# Substitutions in a minibinder against a molybdopterin synthase sulfur carrier subunit

Target, the sulfur carrier subunit from a Thermanaeromonas species: MEVKVSTILDLAQFLGTSELTVSVPAKATVMNVLEAVRELTGRDVREKIIAPETGDLKSFIRVFVEGRDVRFLQGLATPVNPGDTVLILPPAAGG

Starting minibinder, 77 residues: DDDEEKLDRIIDWAIRAALRLLEQNGSDPDKIRKEVIKEVKKRAPDLDKKILEELLEIVKEIVKQMIKAFRRAKARQ

Here is the predicted structure of the unmutated complex.
């Protein structure tokens, strides 16, 4: 199934684009979407947004699935559906 | 850093403000975006201009996706 990925600022610069479409398995999660971004672009956005010590999103990184903040869902295990948009946002401080 | 925590709290407030405005004013995206941006600026009057621009870009993208989600949920009713 296809899922859209949208991002801005330093993350868009890192990926070389602010939008892309990835193919994921039928029972995919946000983590599978991030894996597919690496497979498509050769750039691993997980390095920028996941804390290696916990396996969870870094502080002040925000990820939304269809307008819902995954902090209030299942985090990186949040399921995605065909045609969903996953929005990945860097911290506001620009650091 | 304390600055990142302040900005994160402003973003949380902006999300709640957008939800309130969607419930009150429907899904007029320009009106909701403008009101949320106005209130964000009030909460951070002394921010560096570049940091403010980045904060506002983040808020705009969040509000845009929230409006889309609100419209999809409303259309199912």
């Amino acid at each position: 199934m296809e899922v859209k990925v949208s991002t801005i600022l330093d993350l868009a610069q890192f990926l070389g684009t602010s939008e892309l479409t990835v193919s994921v398995p039928a029972k995919a999660t946000v983590m599978n979407v991030l894996e597919a971004v690496r497979e498509l672009t050769g750039r691993d956005v997980r390095e920028k947004i996941i804390a290696p010590e916990t396996g969870d999103l870094k502080s002040f990184i925000r990820v939304f699935v269809e307008g819902r903040d995954v902090r209030f869902l299942q985090g990186l295990a949040t399921p995605v559906n065909p045609g969903d948009t996953v929005l990945i946002l860097p911290p506001a401080a620009g650091g | 850093d304390d600055d990142e925590e302040k900005l994160d709290r402003i973003i949380d407030w902006a999300i709640r403000a957008a939800l309130r405005l969607l419930e009150q004013n429907g899904s007029d995206p320009d009106k909701i975006r403008k009101e949320v941006i106005k209130e964000v600026k009030k909460r951070a009057p002394d921010l560096d201009k570049k940091i403010l621009e980045e904060l506002l870009e983040i808020v705009k993208e969040i509000v845009k996706q929230m409006i889309k989600a609100f419209r999809r949920a409303k259309a199912r009713q």

The target site combines a hydrophobic patch (Ile8, Leu9, Phe64, Leu87, Leu89) with charged Arg62 and Glu66, a loop bearing Phe60, and the C-terminal tail around Ala92. Binder helix 1 lies against target Phe60, Arg62, Phe64 and the tail, while helix 3 runs from the tail across the patch to Glu66.

All structures and effects on binding described here are computed rather than measured. Each round applies substitutions to the baseline, the best design up to that point.

## Round 1: E4M+R72K

E4M+R72K is predicted to be advantageous and becomes the baseline. In helix 1, Met4 keeps the contact with target Phe60 and exchanges Ala93 for Pro91, a nonpolar setting that plausibly suits methionine better than glutamate. In helix 3, Lys72 preserves the salt bridge to target Glu66 and adds a hydrogen bond to the Gly83 backbone. Either substitution could account for the gain.

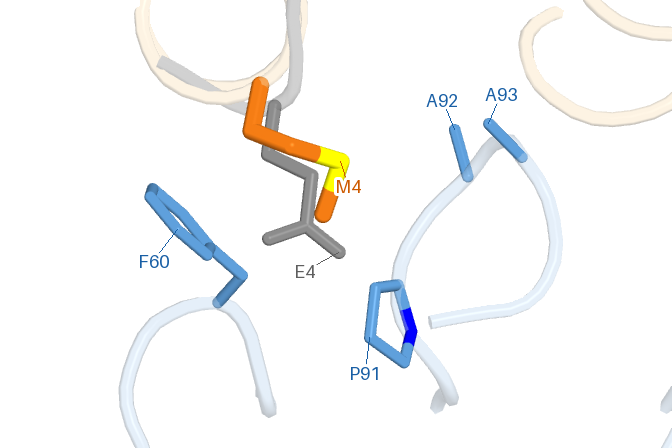
E4M, with the old side chain in gray, the new in orange, and target Phe60, Pro91, Ala92 and Ala93 in blue. In every panel, a dashed line is a polar contact in that particular model; only those that persist from model to model count as bonds in the text.

## Round 2: M4Y+I62V

With M4Y+I62V, predicted affinity falls sharply. Tyr4 still meets target Phe60 and gains a hydrogen bond to the Gly95 backbone. In helix 3, the shorter Val62 retains target Phe64 but loses Leu89, so poorer hydrophobic packing may outweigh the new bond.

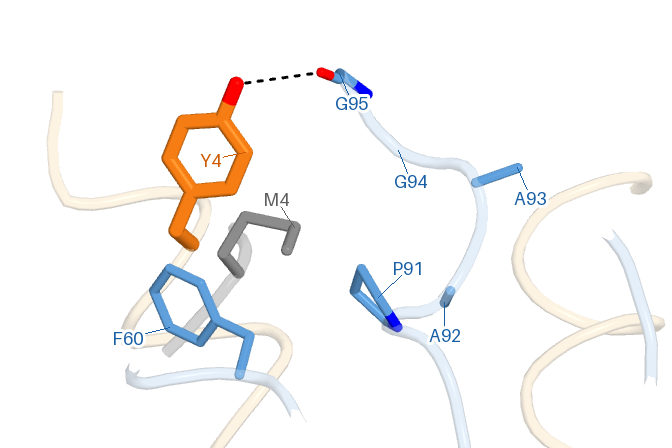
M4Y beside target Phe60 and the tail from Pro91 to Gly95.

## Round 3: D8E+K72F

D8E+K72F is predicted to be severely damaging, and no reliable binding mode emerges. In the baseline, binder Asp8 and Lys72 pair with target Arg62 and Glu66, respectively. Phenylalanine cannot form a salt bridge, and glutamate may carry its charge too far out.

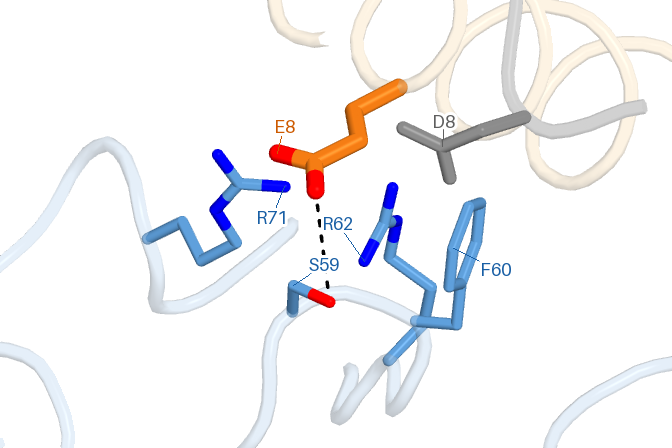
D8E with target Ser59, Phe60, Arg62 and Arg71.

## Round 4: D8L+I15F+Q65Y+K72E

Combining D8L+I15F+Q65Y+K72E makes predicted affinity fall steeply and leaves the binder's placement uncertain. Leu8 removes a charge partner of target Arg62, and Glu72 would face the like charge of target Glu66. The aromatic rings at binder positions 15 and 65 might also crowd target Phe64 and Leu87.

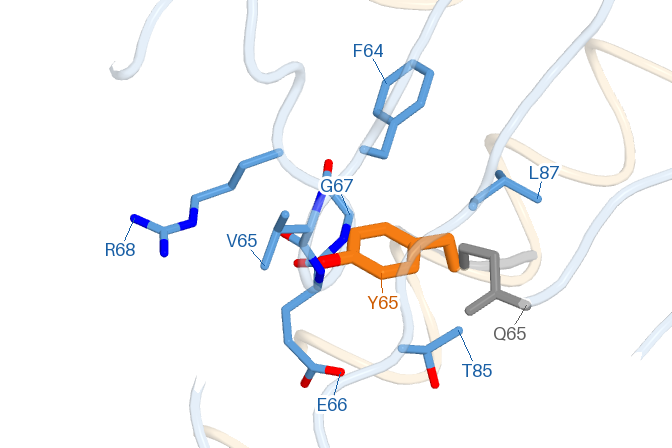
Q65Y superimposed on the baseline pose, near target Phe64, Glu66, Gly67 and Leu87.

## Round 5: E54D+E61Y

E54D+E61Y, both in helix 3, is predicted to be damaging. Tyr61 keeps target Ile8 and Leu87, reaches Leu89 and hydrogen-bonds to Ser6 and Thr7. The shorter Asp54 stays on target Leu9 but loses hydrogen bonds to the Ala93 and Gly94 backbone. Releasing the tail or accommodating the ring may cost more than the added contacts return.

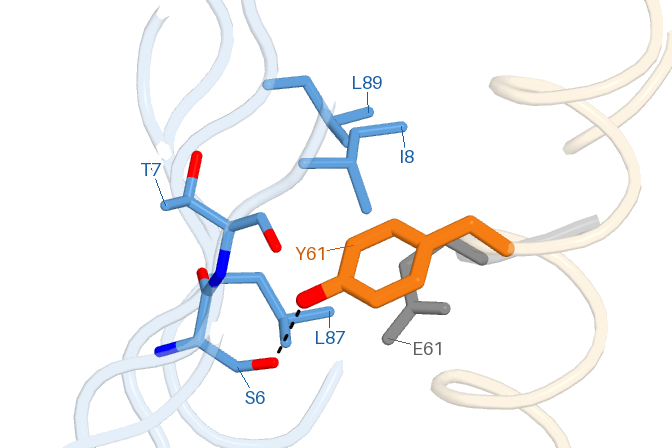
E61Y among target Ser6, Thr7, Ile8, Leu87 and Leu89.

## Round 6: I51W+E57R

After I51W+E57R, predicted affinity is far lower, with no well-defined complex. Binder Ile51 normally rests on target Ala93, and binder Glu57 on target Ile8 and Leu9. Bulk beside the tail or the charge reversal could be responsible.

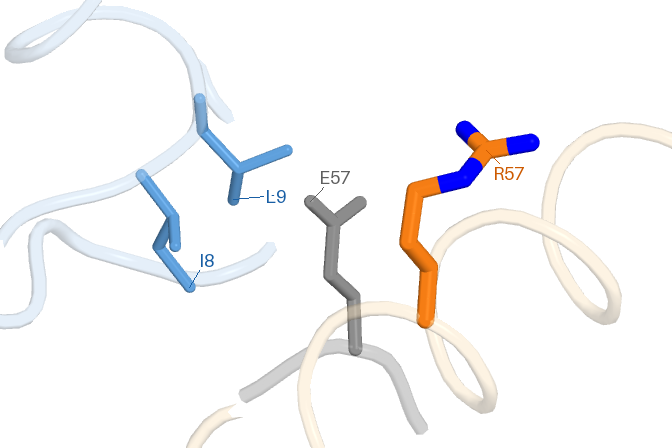
E57R next to target Ile8 and Leu9.

## Round 7: E5K+D8Y+I58K+K72F

E5K+D8Y+I58K+K72F is predicted to be highly damaging, and the binder cannot be placed reliably. Positions 8 and 72 give up their salt-bridging groups, and position 5 reverses its charge beside target Phe60. Lys58 introduces a probably unfavorable charge where isoleucine lies against target Leu9 and Ala92.

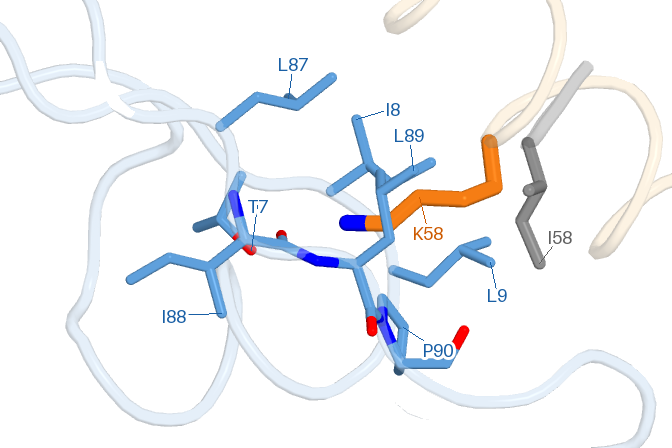
I58K overlaid on the baseline pose, with target Ile8, Leu9, Leu87 and Leu89.

## Round 8: L7P+E61A

With L7P+E61A, predicted affinity rises, and both substitutions are carried forward. Ala61 keeps target Leu87 while losing Ile8, and Pro7 only grazes target Ala92, against which leucine packs. Removing a carboxylate from the hydrophobic patch is a plausible benefit, especially as proline rarely stabilizes a helix, but the two effects are not separated.

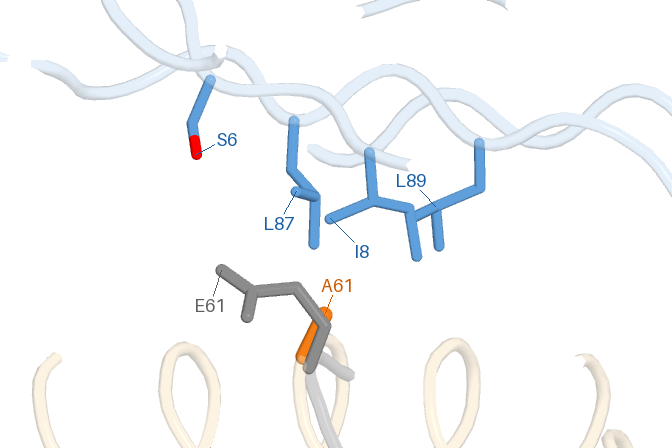
E61A facing target Ser6, Ile8, Leu87 and Leu89.

## Round 9: M4W+E54Y+E57L+K72R

M4W+E54Y+E57L+K72R is predicted to be strongly damaging. Trp4 loses methionine's contacts with target Phe60 and Pro91, and Tyr54 bonds to the target backbone at Pro90 instead of Ala93 and Gly94. Binder Glu5, Ile11 and Ile58 also lose contacts. These losses apparently outweigh Leu57 settling on target Leu9 and Arg72 adding a salt bridge to target Asp84.

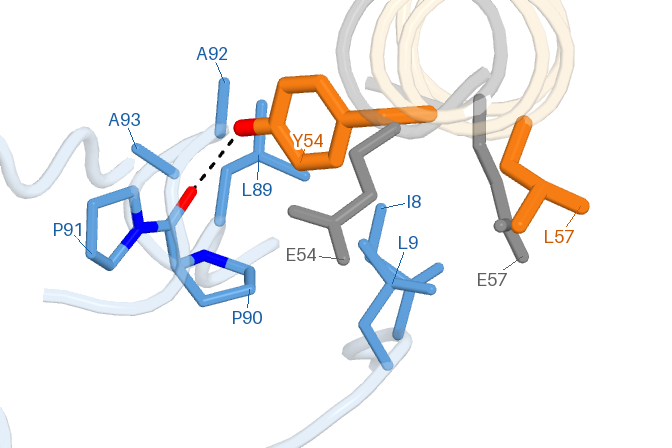
E54Y+E57L with target Ile8, Leu9 and Leu89 through Ala93.

## Round 10: E5S+P7L+I58A+I62V

E5S+P7L+I58A+I62V brings a large fall in predicted affinity and no dependable docking geometry. Leu7 restores the starting residue, while Ser5 shortens a side chain lying on target Phe60. Trimming binder Ile58 and Ile62 together probably strips packing from target Ile8, Leu9, Phe64 and Leu89.

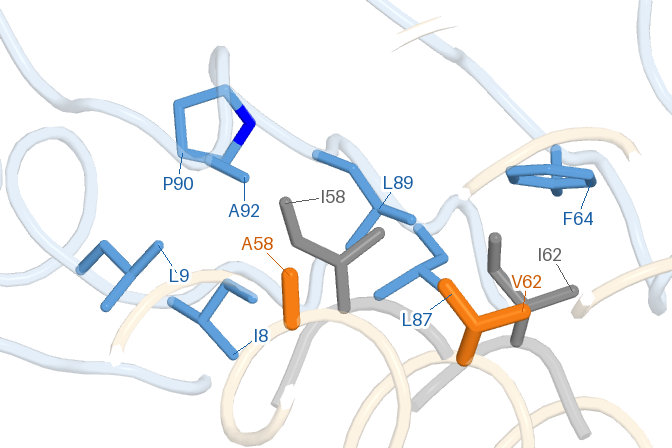
I58A+I62V opposite target Ile8, Leu9, Phe64 and Leu89.

## Round 11: D12E+Q65T

D12E+Q65T is predicted to be damaging. Despite keeping its charge, Glu12 in helix 1 loses aspartate's salt bridges to target Arg62 and Arg71. Thr65 retains target Leu87 but lacks glutamine's hydrogen bonds to the Gly67 and Thr85 backbone. Both changes suggest that polar contacts here depend on side-chain length.

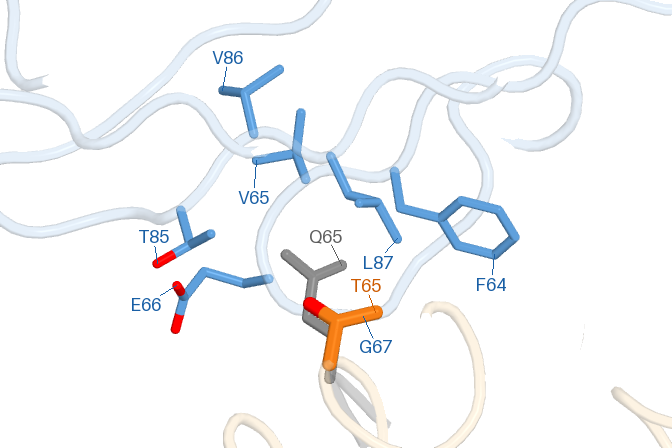
Q65T near target Glu66, Gly67, Thr85 and Leu87.

## Round 12: E57T+A61I

With E57T+A61I, predicted affinity drops markedly and the bound arrangement is unresolved. Binder Glu57 only brushes target Ile8 and Leu9 in the baseline, whereas Ala61 sits against target Leu87. Isoleucine may crowd that spot, and two added β-branched residues could destabilize helix 3.

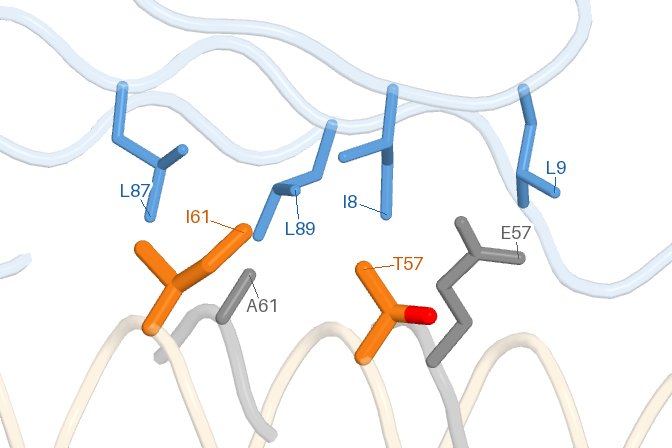
E57T+A61I placed on the baseline pose, with target Ile8, Leu9, Leu87 and Leu89.

## Round 13: I58H+A69F

I58H+A69F is predicted to be very damaging, yielding no trustworthy complex. Polar histidine is probably a poor replacement for binder Ile58 among target Ile8, Leu9, Pro91 and Ala92. Phe69 may also be too large where alanine meets target Glu66.

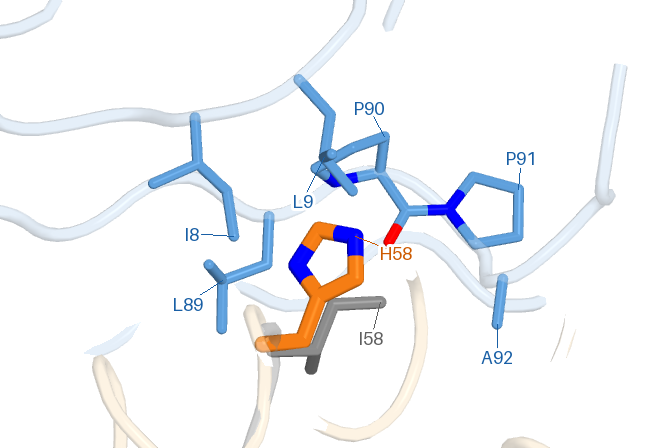
I58H mapped onto the baseline pose, among target Ile8, Leu9 and Leu89 through Ala92.

## Round 14: P7I+K38G+E54N+A73R

P7I+K38G+E54N+A73R is predicted to be advantageous and becomes the baseline. Ile7 makes fuller contact with target Ala92 than proline does. Asn54 keeps target Leu9 and Ala92, hydrogen-bonding to the backbone of Ala92 instead of Ala93 and Gly94.

Unlike alanine, Arg73 reaches the target, bonding to the Glu66 backbone and lying against Arg68 despite their like charges. Position 38, in helix 2, has no persistent target contact before or after. The gain may come from either end of the interface, and no single substitution can be credited.

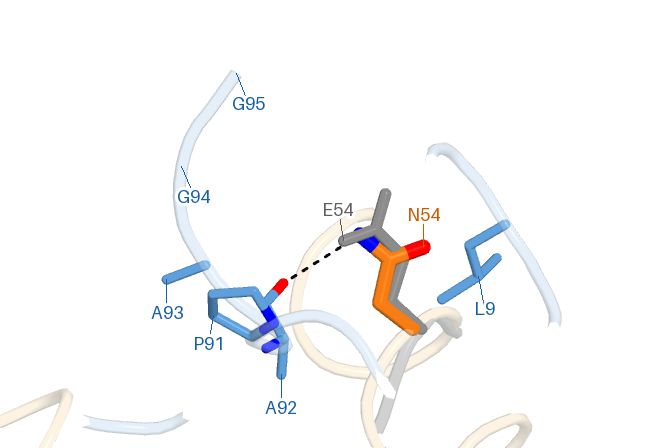
E54N beside target Leu9 and Pro91 through Gly95.

## Round 15: E5V+E57P+I58D+A69N

Under E5V+E57P+I58D+A69N, predicted affinity falls drastically, with no clear binding orientation. Asp58 would bury a charge against target Leu9 and Ala92, and the adjacent Pro57 could distort helix 3. Any effects of Val5 near target Phe60 and Asn69 near target Glu66 cannot be distinguished.

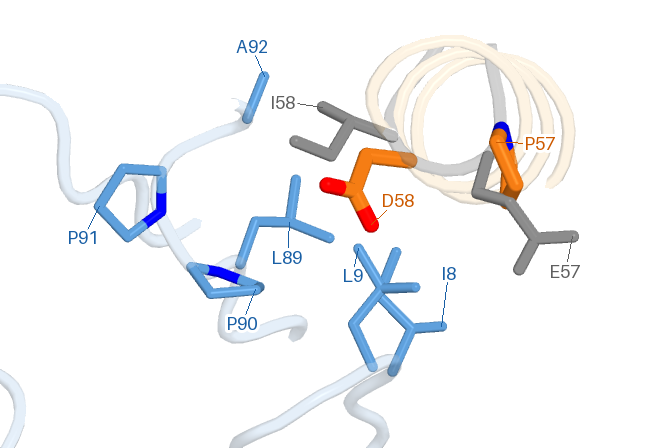
E57P+I58D superimposed on the baseline pose, with target Ile8, Leu9 and Leu89 through Ala92.

## Round 16: E5L+D30K

E5L+D30K is predicted to be tolerated but essentially neutral, so the baseline is unchanged. Leu5 touches target Phe60 as glutamate does, suggesting that this contact does not require a charge. In helix 2, neither Asp30 nor Lys30 engages the target consistently.

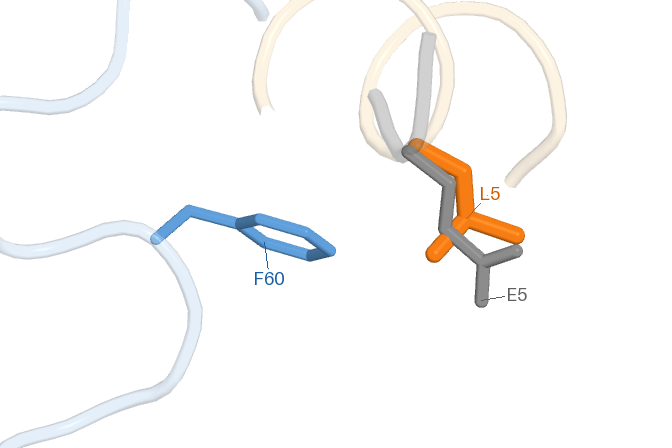
E5L against target Phe60.

## Round 17: D8W+I58W

D8W+I58W is predicted to be severely damaging. Trp8 touches target Arg62 but forfeits the salt bridge, the hydrogen bond and the Phe60 contact. Trp58 leaves target Leu9 and spreads over Ile8 and Leu89 through Ala92. Binder Ile11, Ile51 and Arg73 lose contacts as well, suggesting that the large rings shift the helices.

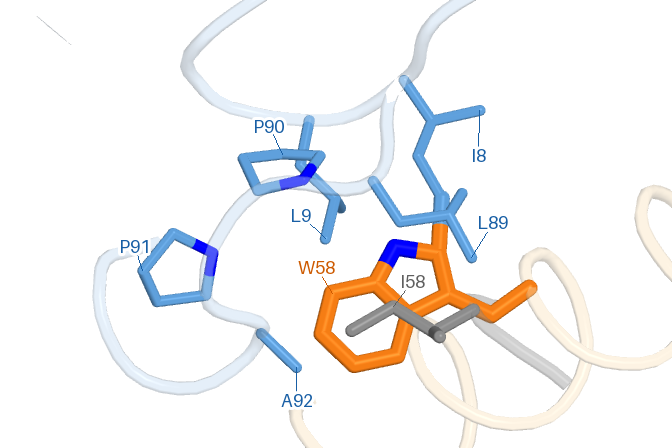
I58W with target Ile8, Leu9 and Leu89 through Ala92.

## Round 18: I58V+I62L+Q65V+I67V

With I58V+I62L+Q65V+I67V, predicted affinity falls. Val58 trades target Leu9 and Ala92 for Ile8, Leu62 loses target Leu89, and binder Val65 cannot reproduce the hydrogen bonds to target Gly67 and Thr85. Binder position 67 makes no lasting target contact as either isoleucine or valine. Hydrophobicity alone appears insufficient without matching shape and polar groups.

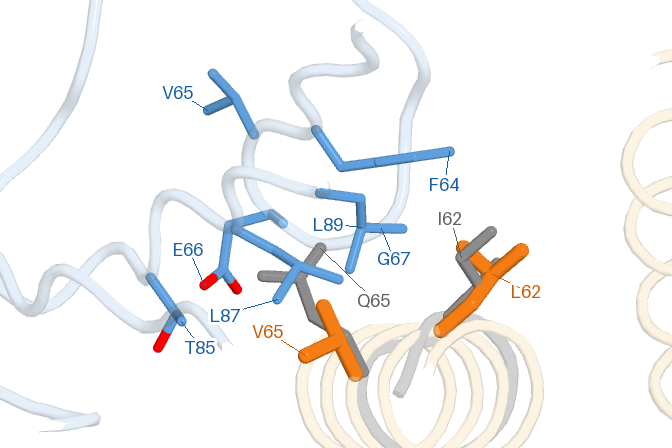
I62L+Q65V near target Phe64, Gly67, Thr85, Leu87 and Leu89.

## Round 19: I58K+A61Y

I58K+A61Y is predicted to be strongly damaging. Lys58 moves from target Leu9 and Ala92 to Ile8 and Leu89 and bonds to the Pro90 backbone, while Tyr61 bonds to target Ser6. However, binder Ile62 loses target Phe64, and Gln65 loses its bond to target Gly67. The longer side chains may displace helix 3 from more valuable contacts.

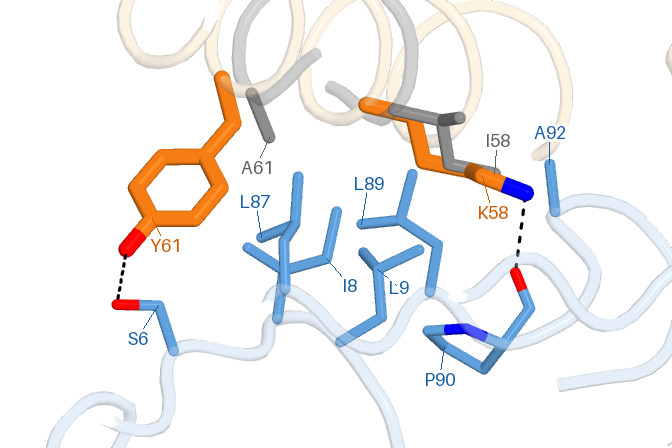
I58K+A61Y with target Ser6, Ile8, Leu9, Leu87, Leu89 and Pro90.

## Final design: E4M+L7I+K38G+E54N+E61A+R72K+A73R

The best design, from round 14: DDDMEKIDRIIDWAIRAALRLLEQNGSDPDKIRKEVIGEVKKRAPDLDKKILENLLEIVKAIVKQMIKAFRKRKARQ

It accumulates the substitutions of rounds 1, 8 and 14, with isoleucine replacing the interim Pro7. Its predicted affinity is far above that of the starting design, and its interface is modelled with confidence.

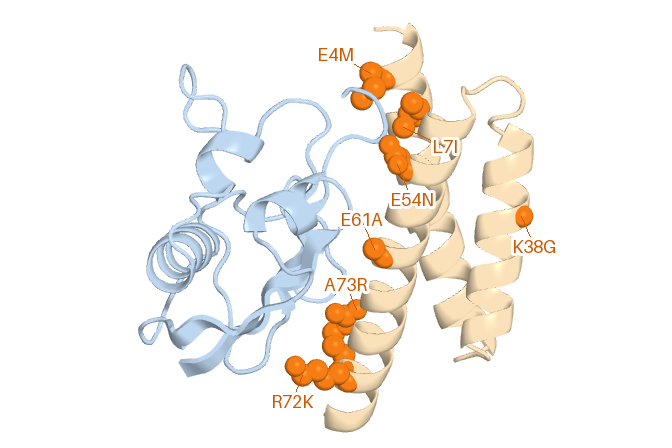
The final complex, with the target in pale blue, the binder in pale orange and side chains that differ from the start as orange spheres.

## What the predictions favor

Because substitutions are always tested in combination, preferences at single positions are inferences. Over the target's hydrophobic patch, the predictions favor isoleucine at binder positions 58 and 62 and a small residue at 61. Every variant replacing either isoleucine, or enlarging Ala61, has lower predicted affinity.

Around this core, they favor polar side chains of suitable reach: Asp8 and Asp12 for target Arg62, Gln65 for the target backbone at Gly67 and Thr85, and Lys72 for target Glu66, with Arg73 alongside. Target Phe60 and the tail appear to suit nonpolar, nonaromatic binder residues (Met4, Ile7, Ile51), together with a backbone hydrogen bond from Asn54. Binder positions 5 and 30 seem more permissive.

The changes to avoid are charge at position 58, loss or lengthening of the aspartates at 8 and 12, loss of the positive charge at 72, and aromatic bulk that adds contacts at the expense of established ones.